Our target is a DUF3861 domain-containing protein from Winogradskyella, and the binder is a nanobody, numbered sequentially along its chain.

Target sequence: MKRNNTYNLKVEEVALKDETLKPSKSLEFQFENHDNVFDILDAIENKNLFNDSNQDKEFAIGLKLFSEVLIKNRKHEIFKEFSPHFKMFMQKLKAY

Starting nanobody: QVQLVESGGGSAQPGGSLRLSCAVSGSIVEVKRVGWFRQAPGKQRELVARIGAKDGKLNYADSVKGRFTISRDNGWNTVYLQSNSLKPEDSAVYYCNVAARLEGQSLGSDYWGQGTQVTVSS

Predicted complex (target, then binder):
């Protein structure tokens, strides 16, 4: 049994601000999470934070990706001062 | 498929009241939240009031606090907006909104009614 769940994330250009450009670029990579990411998404939806269901998805995915990088690089100079504040933010979000 | 049908709009005098209703039907597995939004000509659609389904938490726009009350029946089949002490600036098209997960979906989506006009004379 795997220790972590594995997911694909794909980002594709759909429409560009410059209408003369044709959307063509995409990015795809895998990431891991110990928790089921769809359960996390459902939990965020249930908190009733936003007026737009797409923002629930944007917030949950962005948060999981950012937090994994932050936790693995806690001592990096760009994160060092921020990390304790992020921990408090996450505690408050979970309790919300 | 989800259908949201608003009713109860119309004309009112300043200081008057209207009760808006929204009939919710369709293949809903789980309601996430319900709410009312409004849009006046030349303005962006704005939140008026909403209820989170799981926690019951209420949110009101500052402009309607103390005057408007959102509620719903126990089955989430009808959502209400009691609009008291109406002002001309409350004139707008009012939209019912439901965030819900349907059969066959993994996550919720937003669904909207067609809107009902509220007009408060100046």

The site on the target takes in the helical residues F38, L41, D42, E45, N46, S53 and K57, the loop from N48 to D52, and Y96. Every structure and every effect on binding here is a computer prediction, with nothing measured. Each round mutates the best design so far, which we'll call the incumbent, and is compared with it.

## Round 1: R33D

Here's what R33D does to this binder: it sharply lowers predicted affinity. R33, in CDR1, rests against the target's N48, hydrogen-bonds to S53 and the F50 backbone, and forms a salt bridge with D56. Aspartate is much shorter and brings negative charge toward an acidic surface, which may be why the variant cannot be placed reliably.

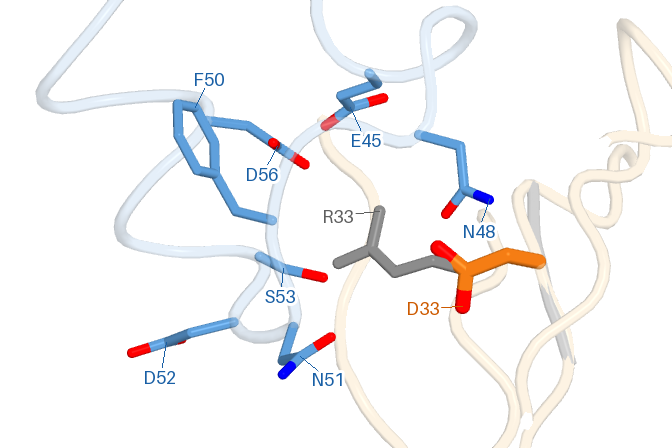
R33D laid onto the earlier pose, with the old side chain gray, the new one orange and target residues, including N48, F50, S53 and D56, blue. Here and below, any dashes link polar atoms that lie close in one sampled model; the text goes by what most predictions agree on, which may be fewer bonds.

## Round 2: D110N

Introducing D110N greatly lowers predicted affinity, and the binding mode becomes uncertain. D110, in CDR3, nestles against the target's S53, hydrogen-bonding to its side chain and backbone. It also lies near the target's D52, so removing its charge might look helpful. The result suggests instead that the carboxylate is worth more than the repulsion costs.

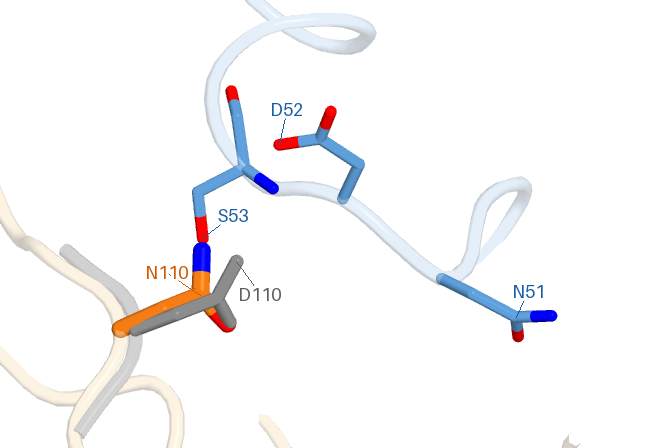
D110N laid onto the earlier pose, beside target N51, D52 and S53.

## Round 3: E30Q and K32T

Here we examine E30Q with K32T, both in CDR1. Predicted binding is greatly diminished, with no dependable pose. Glutamine removes a negative charge near the target's D42, but threonine gives up K32's salt bridges to D42 and E45 and its hydrogen bond to N46. That loss is the likelier culprit, though the mutations arrive together.

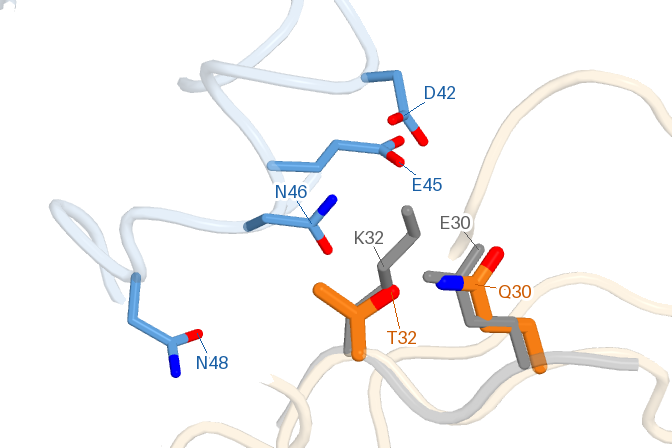
K32T and E30Q near target D42, E45, N46 and N48.

## Round 4: R50K and G108A

What R50K with G108A does to predicted binding is improve it, and this becomes the incumbent. In CDR2, lysine keeps hydrogen bonds to the target's N51 and the backbone of N48 and F50, but drops those to the L49 backbone and N48 side chain. In CDR3, alanine retains glycine's backbone bonds to target E45 and K57. The binder's R33 gains contact with N51 and loses its bridge to D56. These contacts don't explain the gain, and we can't credit either mutation alone.

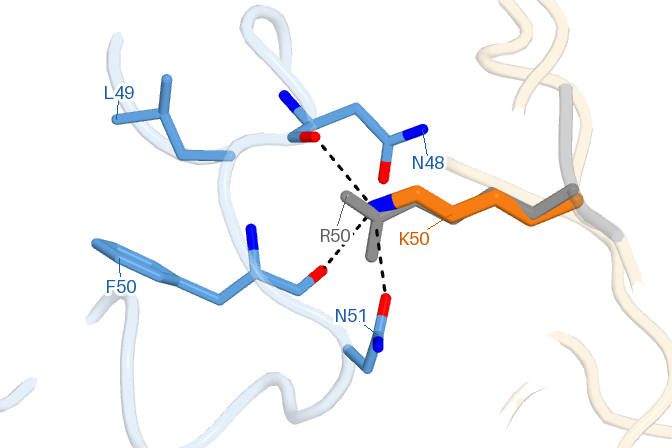
R50K beside the target loop of N48, L49, F50 and N51.

## Round 5: R33T and S109A

Here's what R33T and S109A do: they cut predicted affinity steeply, leaving the complex ill-defined. R33 now hydrogen-bonds to the target's N48 and lies against N48 and N51, while S109 in CDR3 only grazes S53. Threonine's short reach seems the more probable cause.

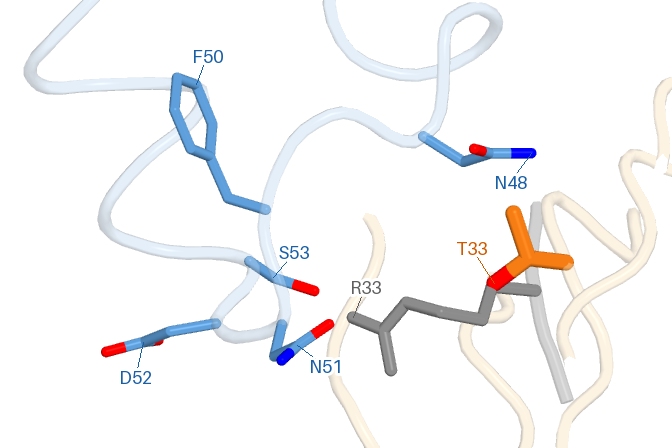
R33T with target N48, F50, N51, D52 and S53.

## Round 6: K32S

Introducing K32S lowers predicted affinity. Lysine pairs with the target's D42 and E45 and hydrogen-bonds to N46, whereas serine just brushes E45. With the position now isolated, we can infer that a long, positive side chain suits this acidic patch.

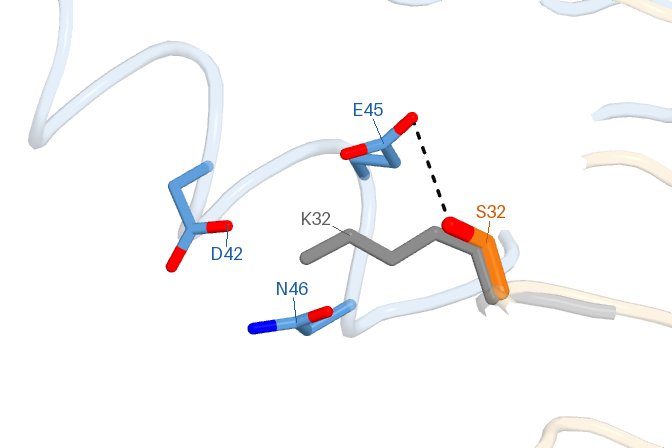
K32S opposite target D42, E45 and N46.

## Round 7: L107H

Here we examine L107H, in CDR3. Predicted binding is enhanced, and we carry it forward. Leucine lies against the target's F38, L41 and K57, and histidine keeps only K57. Giving up hydrophobic contact would usually hurt, so the contacts leave this gain unexplained.

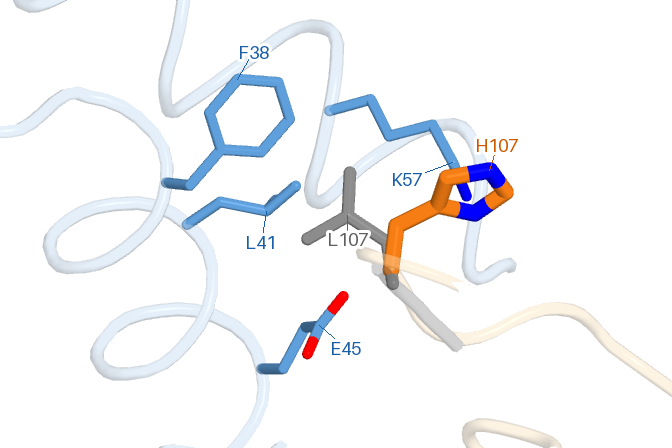
L107H among target F38, L41, E45 and K57.

## Round 8: K32R and N59E

What K32R with N59E does to predicted binding is reduce it. Arginine preserves the salt bridges to target D42 and E45 and the bond to N46, but loses lysine's close fit against E45. In CDR2, N59 skims the target's N48, and glutamate makes no lasting contact. Either the altered fit or the added negative charge could be responsible.

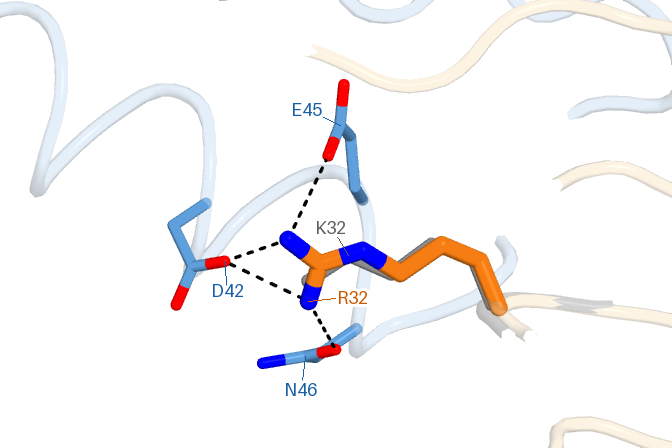
K32R facing target D42, E45 and N46.

## Round 9: K57R and S109R

Here's what K57R and S109R do: they leave predicted affinity about the same, and the incumbent stays. The binder's own K57, in CDR2, hydrogen-bonds to the target's Y96; arginine keeps that bond and also leans against the tyrosine. At 109, arginine makes only glancing contact with target S53, just as serine does.

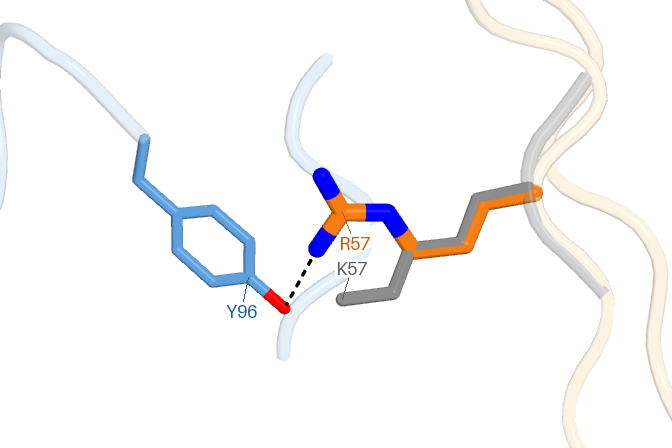
The binder's K57R next to target Y96.

## Round 10: R33W and I51T

Introducing R33W with I51T lowers predicted affinity. Tryptophan leaves the target's N48 and N51 and settles against D52, S53 and D56, while position 51, in CDR2, stays at the fringe of N48. The binder's K50 also loses its snug contact with N48 and bonds to that side chain instead of the backbone. Bulk, it seems, may not replace arginine's polar grip.

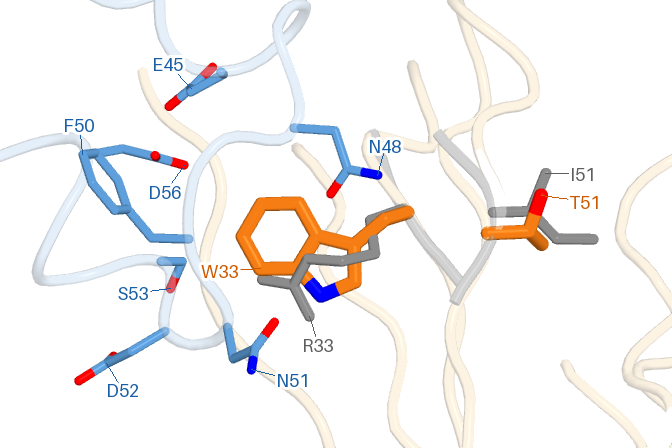
R33W and I51T with target N48, N51, D52, S53 and D56.

## Round 11: G52P and N59Y

Here we examine G52P and N59Y, both in CDR2. Predicted binding is strongly diminished. Proline presses on the target's N48, which glycine hardly reaches, and tyrosine finds no stable partner. The binder's H107 picks up target F38, L41 and D42, while K32 loses its bridge to D42 and its fit against E45. Perhaps rigid proline shifts the whole binder, though tyrosine could contribute.

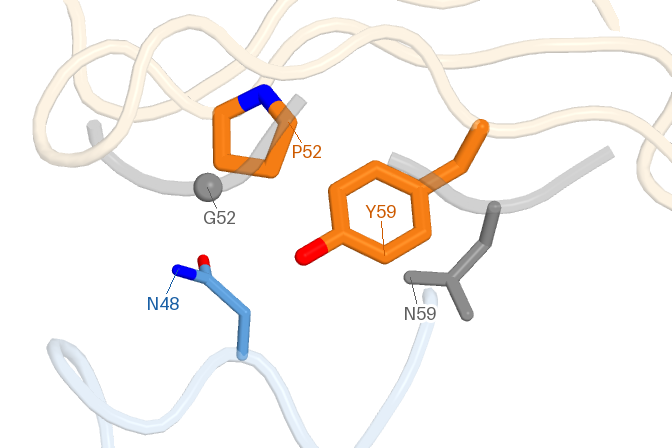
G52P and N59Y near target N48.

## Round 12: K32Y and S106Y

What K32Y with S106Y does to predicted binding is reduce it. Y32 hydrogen-bonds to the target's D42 and lies along E45 and N46, but a neutral ring cannot make salt bridges. In CDR3, Y106 contacts target F38, as serine already does. The binder's A108 gains contact with E45, and its K57 lets go of Y96. Lost charge pairing is a plausible cause.

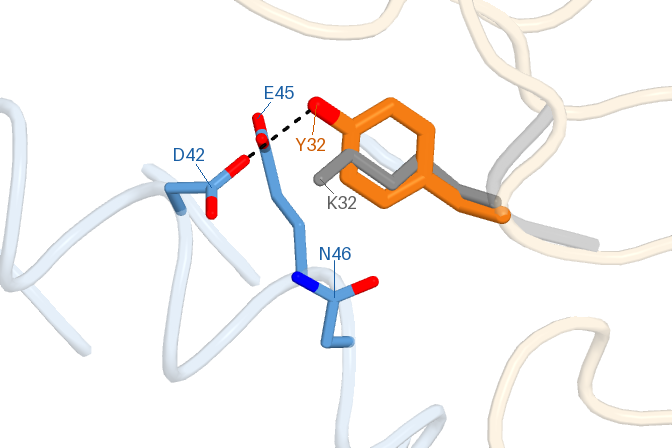
K32Y alongside target D42, E45 and N46.

## Round 13: K50V and D110N

Here's what K50V and D110N do: predicted affinity plunges, and no trustworthy pose emerges. Valine's side chain cannot supply lysine's hydrogen bonds to the target's N48, F50 and N51, and asparagine again replaces the carboxylate at S53. Since D110N alone was damaging earlier, we learn little about valine itself.

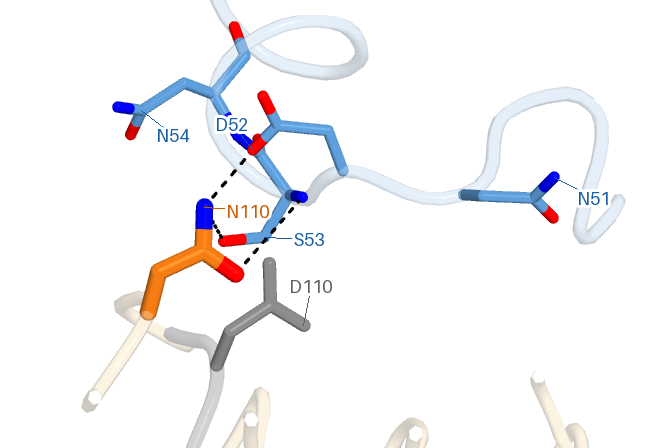
D110N with target N51, D52, S53 and N54.

## Round 14: K50Y

Introducing K50Y greatly lowers predicted affinity. Tyrosine rests against the target's N51 but makes none of lysine's hydrogen bonds, and the binder's K57 loses its bond to Y96. This loop appears to favor a flexible, positive donor that can reach its backbone carbonyls.

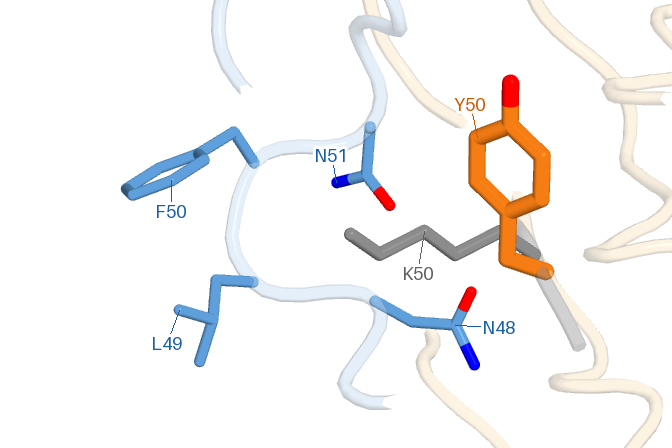
K50Y at the target loop from N48 to N51.

## Round 15: R33S and D110Q

Here we examine R33S with D110Q. Predicted binding is heavily diminished, and the binder's placement is doubtful. Serine is probably too short for arginine's hold on target N48 and N51, while glutamine puts a longer, neutral group at S53. Both positions have already proved sensitive, so either could account for this.

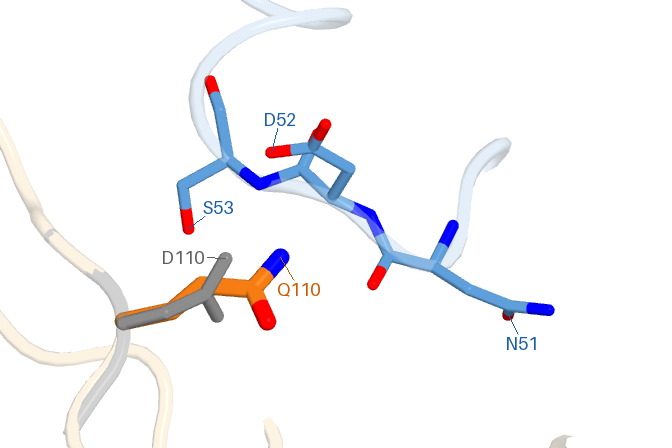
D110Q laid onto the earlier pose, beside target N51, D52 and S53.

## Round 16: R33S and S106D

What R33S with S106D does to predicted binding is reduce it drastically, again without a credible pose. The arginine at target N48 and N51 is gone, and aspartate brings a charge to where S106 meets the hydrophobic target residue F38. Both look unfavorable, and we can't separate them.

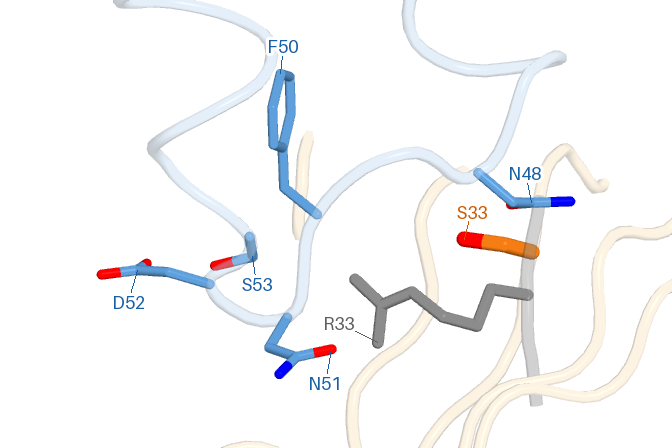
R33S with target N48, F50, N51, D52 and S53.

## Round 17: A108K and D110P

Here's what A108K and D110P do: they lower predicted affinity severely, and the complex is unresolved. A108 bonds through its backbone to target E45 and K57, where lysine may be too bulky. Proline removes the carboxylate that holds target S53 and constrains the CDR3 backbone. Either could unseat the loop.

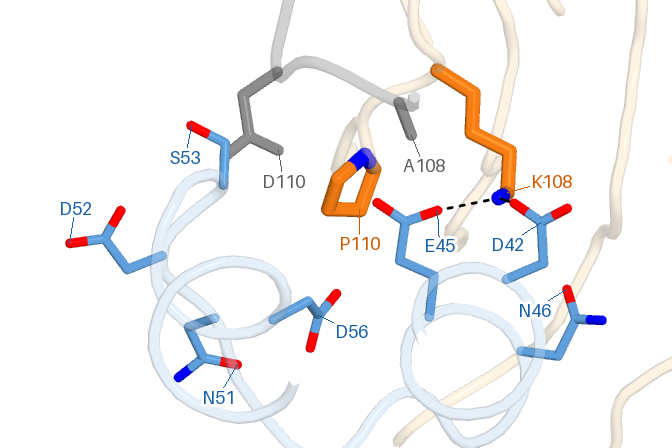
A108K and D110P near target E45, D52, S53 and D56.

## Round 18: K57R and S109D

Introducing K57R with S109D raises predicted affinity, giving us a new incumbent. The binder's R57 again hydrogen-bonds to target Y96 and leans against it. Where S109 only grazes S53, aspartate forms a salt bridge with the target's K57. Round 9 differs only in having arginine at 109, so the advantage points to aspartate, probably through that bridge. Whether K57R also helps remains open.

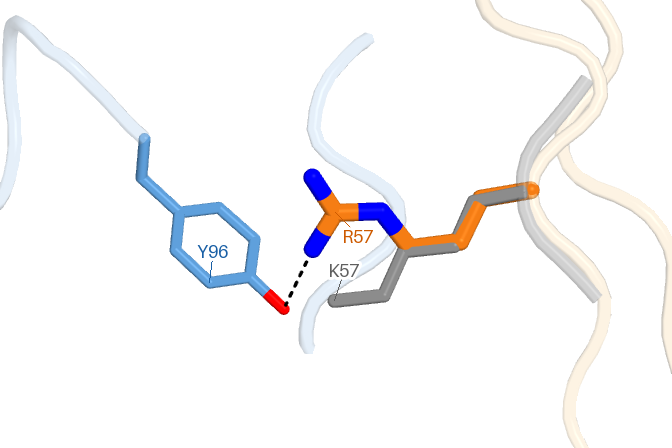
The binder's K57R beside target Y96.

## Round 19: R33L and D109Y

Here we examine R33L with D109Y. Predicted binding is greatly diminished, with no convincing arrangement of the two proteins. Leucine cannot make arginine's hydrogen bond to target N48, and tyrosine cannot keep the salt bridge to target K57. Both losses may contribute.

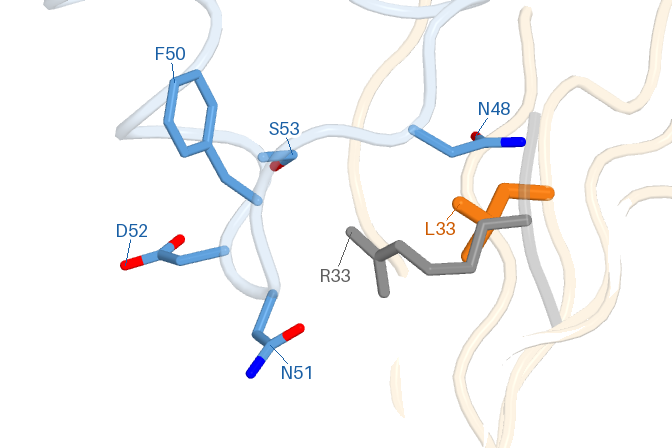
R33L with target N48, F50, N51, D52 and S53.

## What this target wants

The best design is the incumbent from round 18, carrying R50K, K57R, L107H, G108A and S109D. It is predicted to bind far better than the starting nanobody, with moderate confidence in the modelled interface.

Final sequence: QVQLVESGGGSAQPGGSLRLSCAVSGSIVEVKRVGWFRQAPGKQRELVAKIGAKDGRLNYADSVKGRFTISRDNGWNTVYLQSNSLKPEDSAVYYCNVAARLEGQSHADDYWGQGTQVTVSS

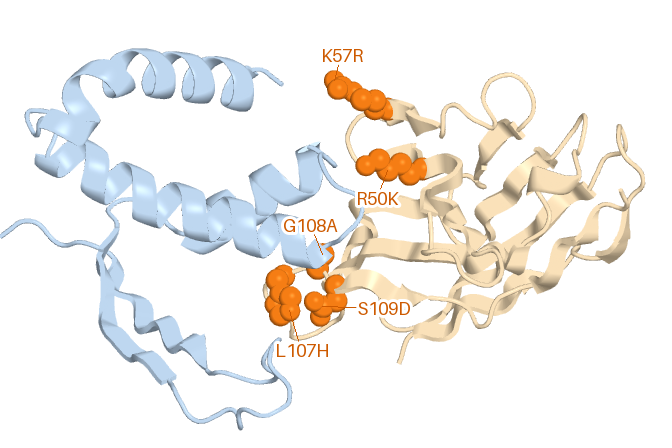
The final complex, with the target pale blue, the binder pale orange and side chains that differ from the start as orange spheres.

The predictions favor long, positive hydrogen-bond donors in CDR1 and CDR2: K32 for the target's D42, E45 and N46, R33 for N48, and K50 for the loop from N48 to N51. Around them, the binder's framework residues F37 and L47 rest against target N51, and its R57 meets Y96.

In CDR3 they favor acidic side chains, with D109 paired to the target's K57 and D110 holding S53 despite nearby D52. Histidine is preferred to leucine at 107, for reasons the contacts don't reveal, and a small residue at 108 keeps the backbone bonded to target E45 and K57.

They argue against shortening K32, putting an aromatic ring at 50, or neutralizing D110. Every variant that replaces R33 or introduces proline also fares worse, although most carry a second mutation. Above all, the predictions favor preserving these charged and hydrogen-bonded contacts over trading them for bulk.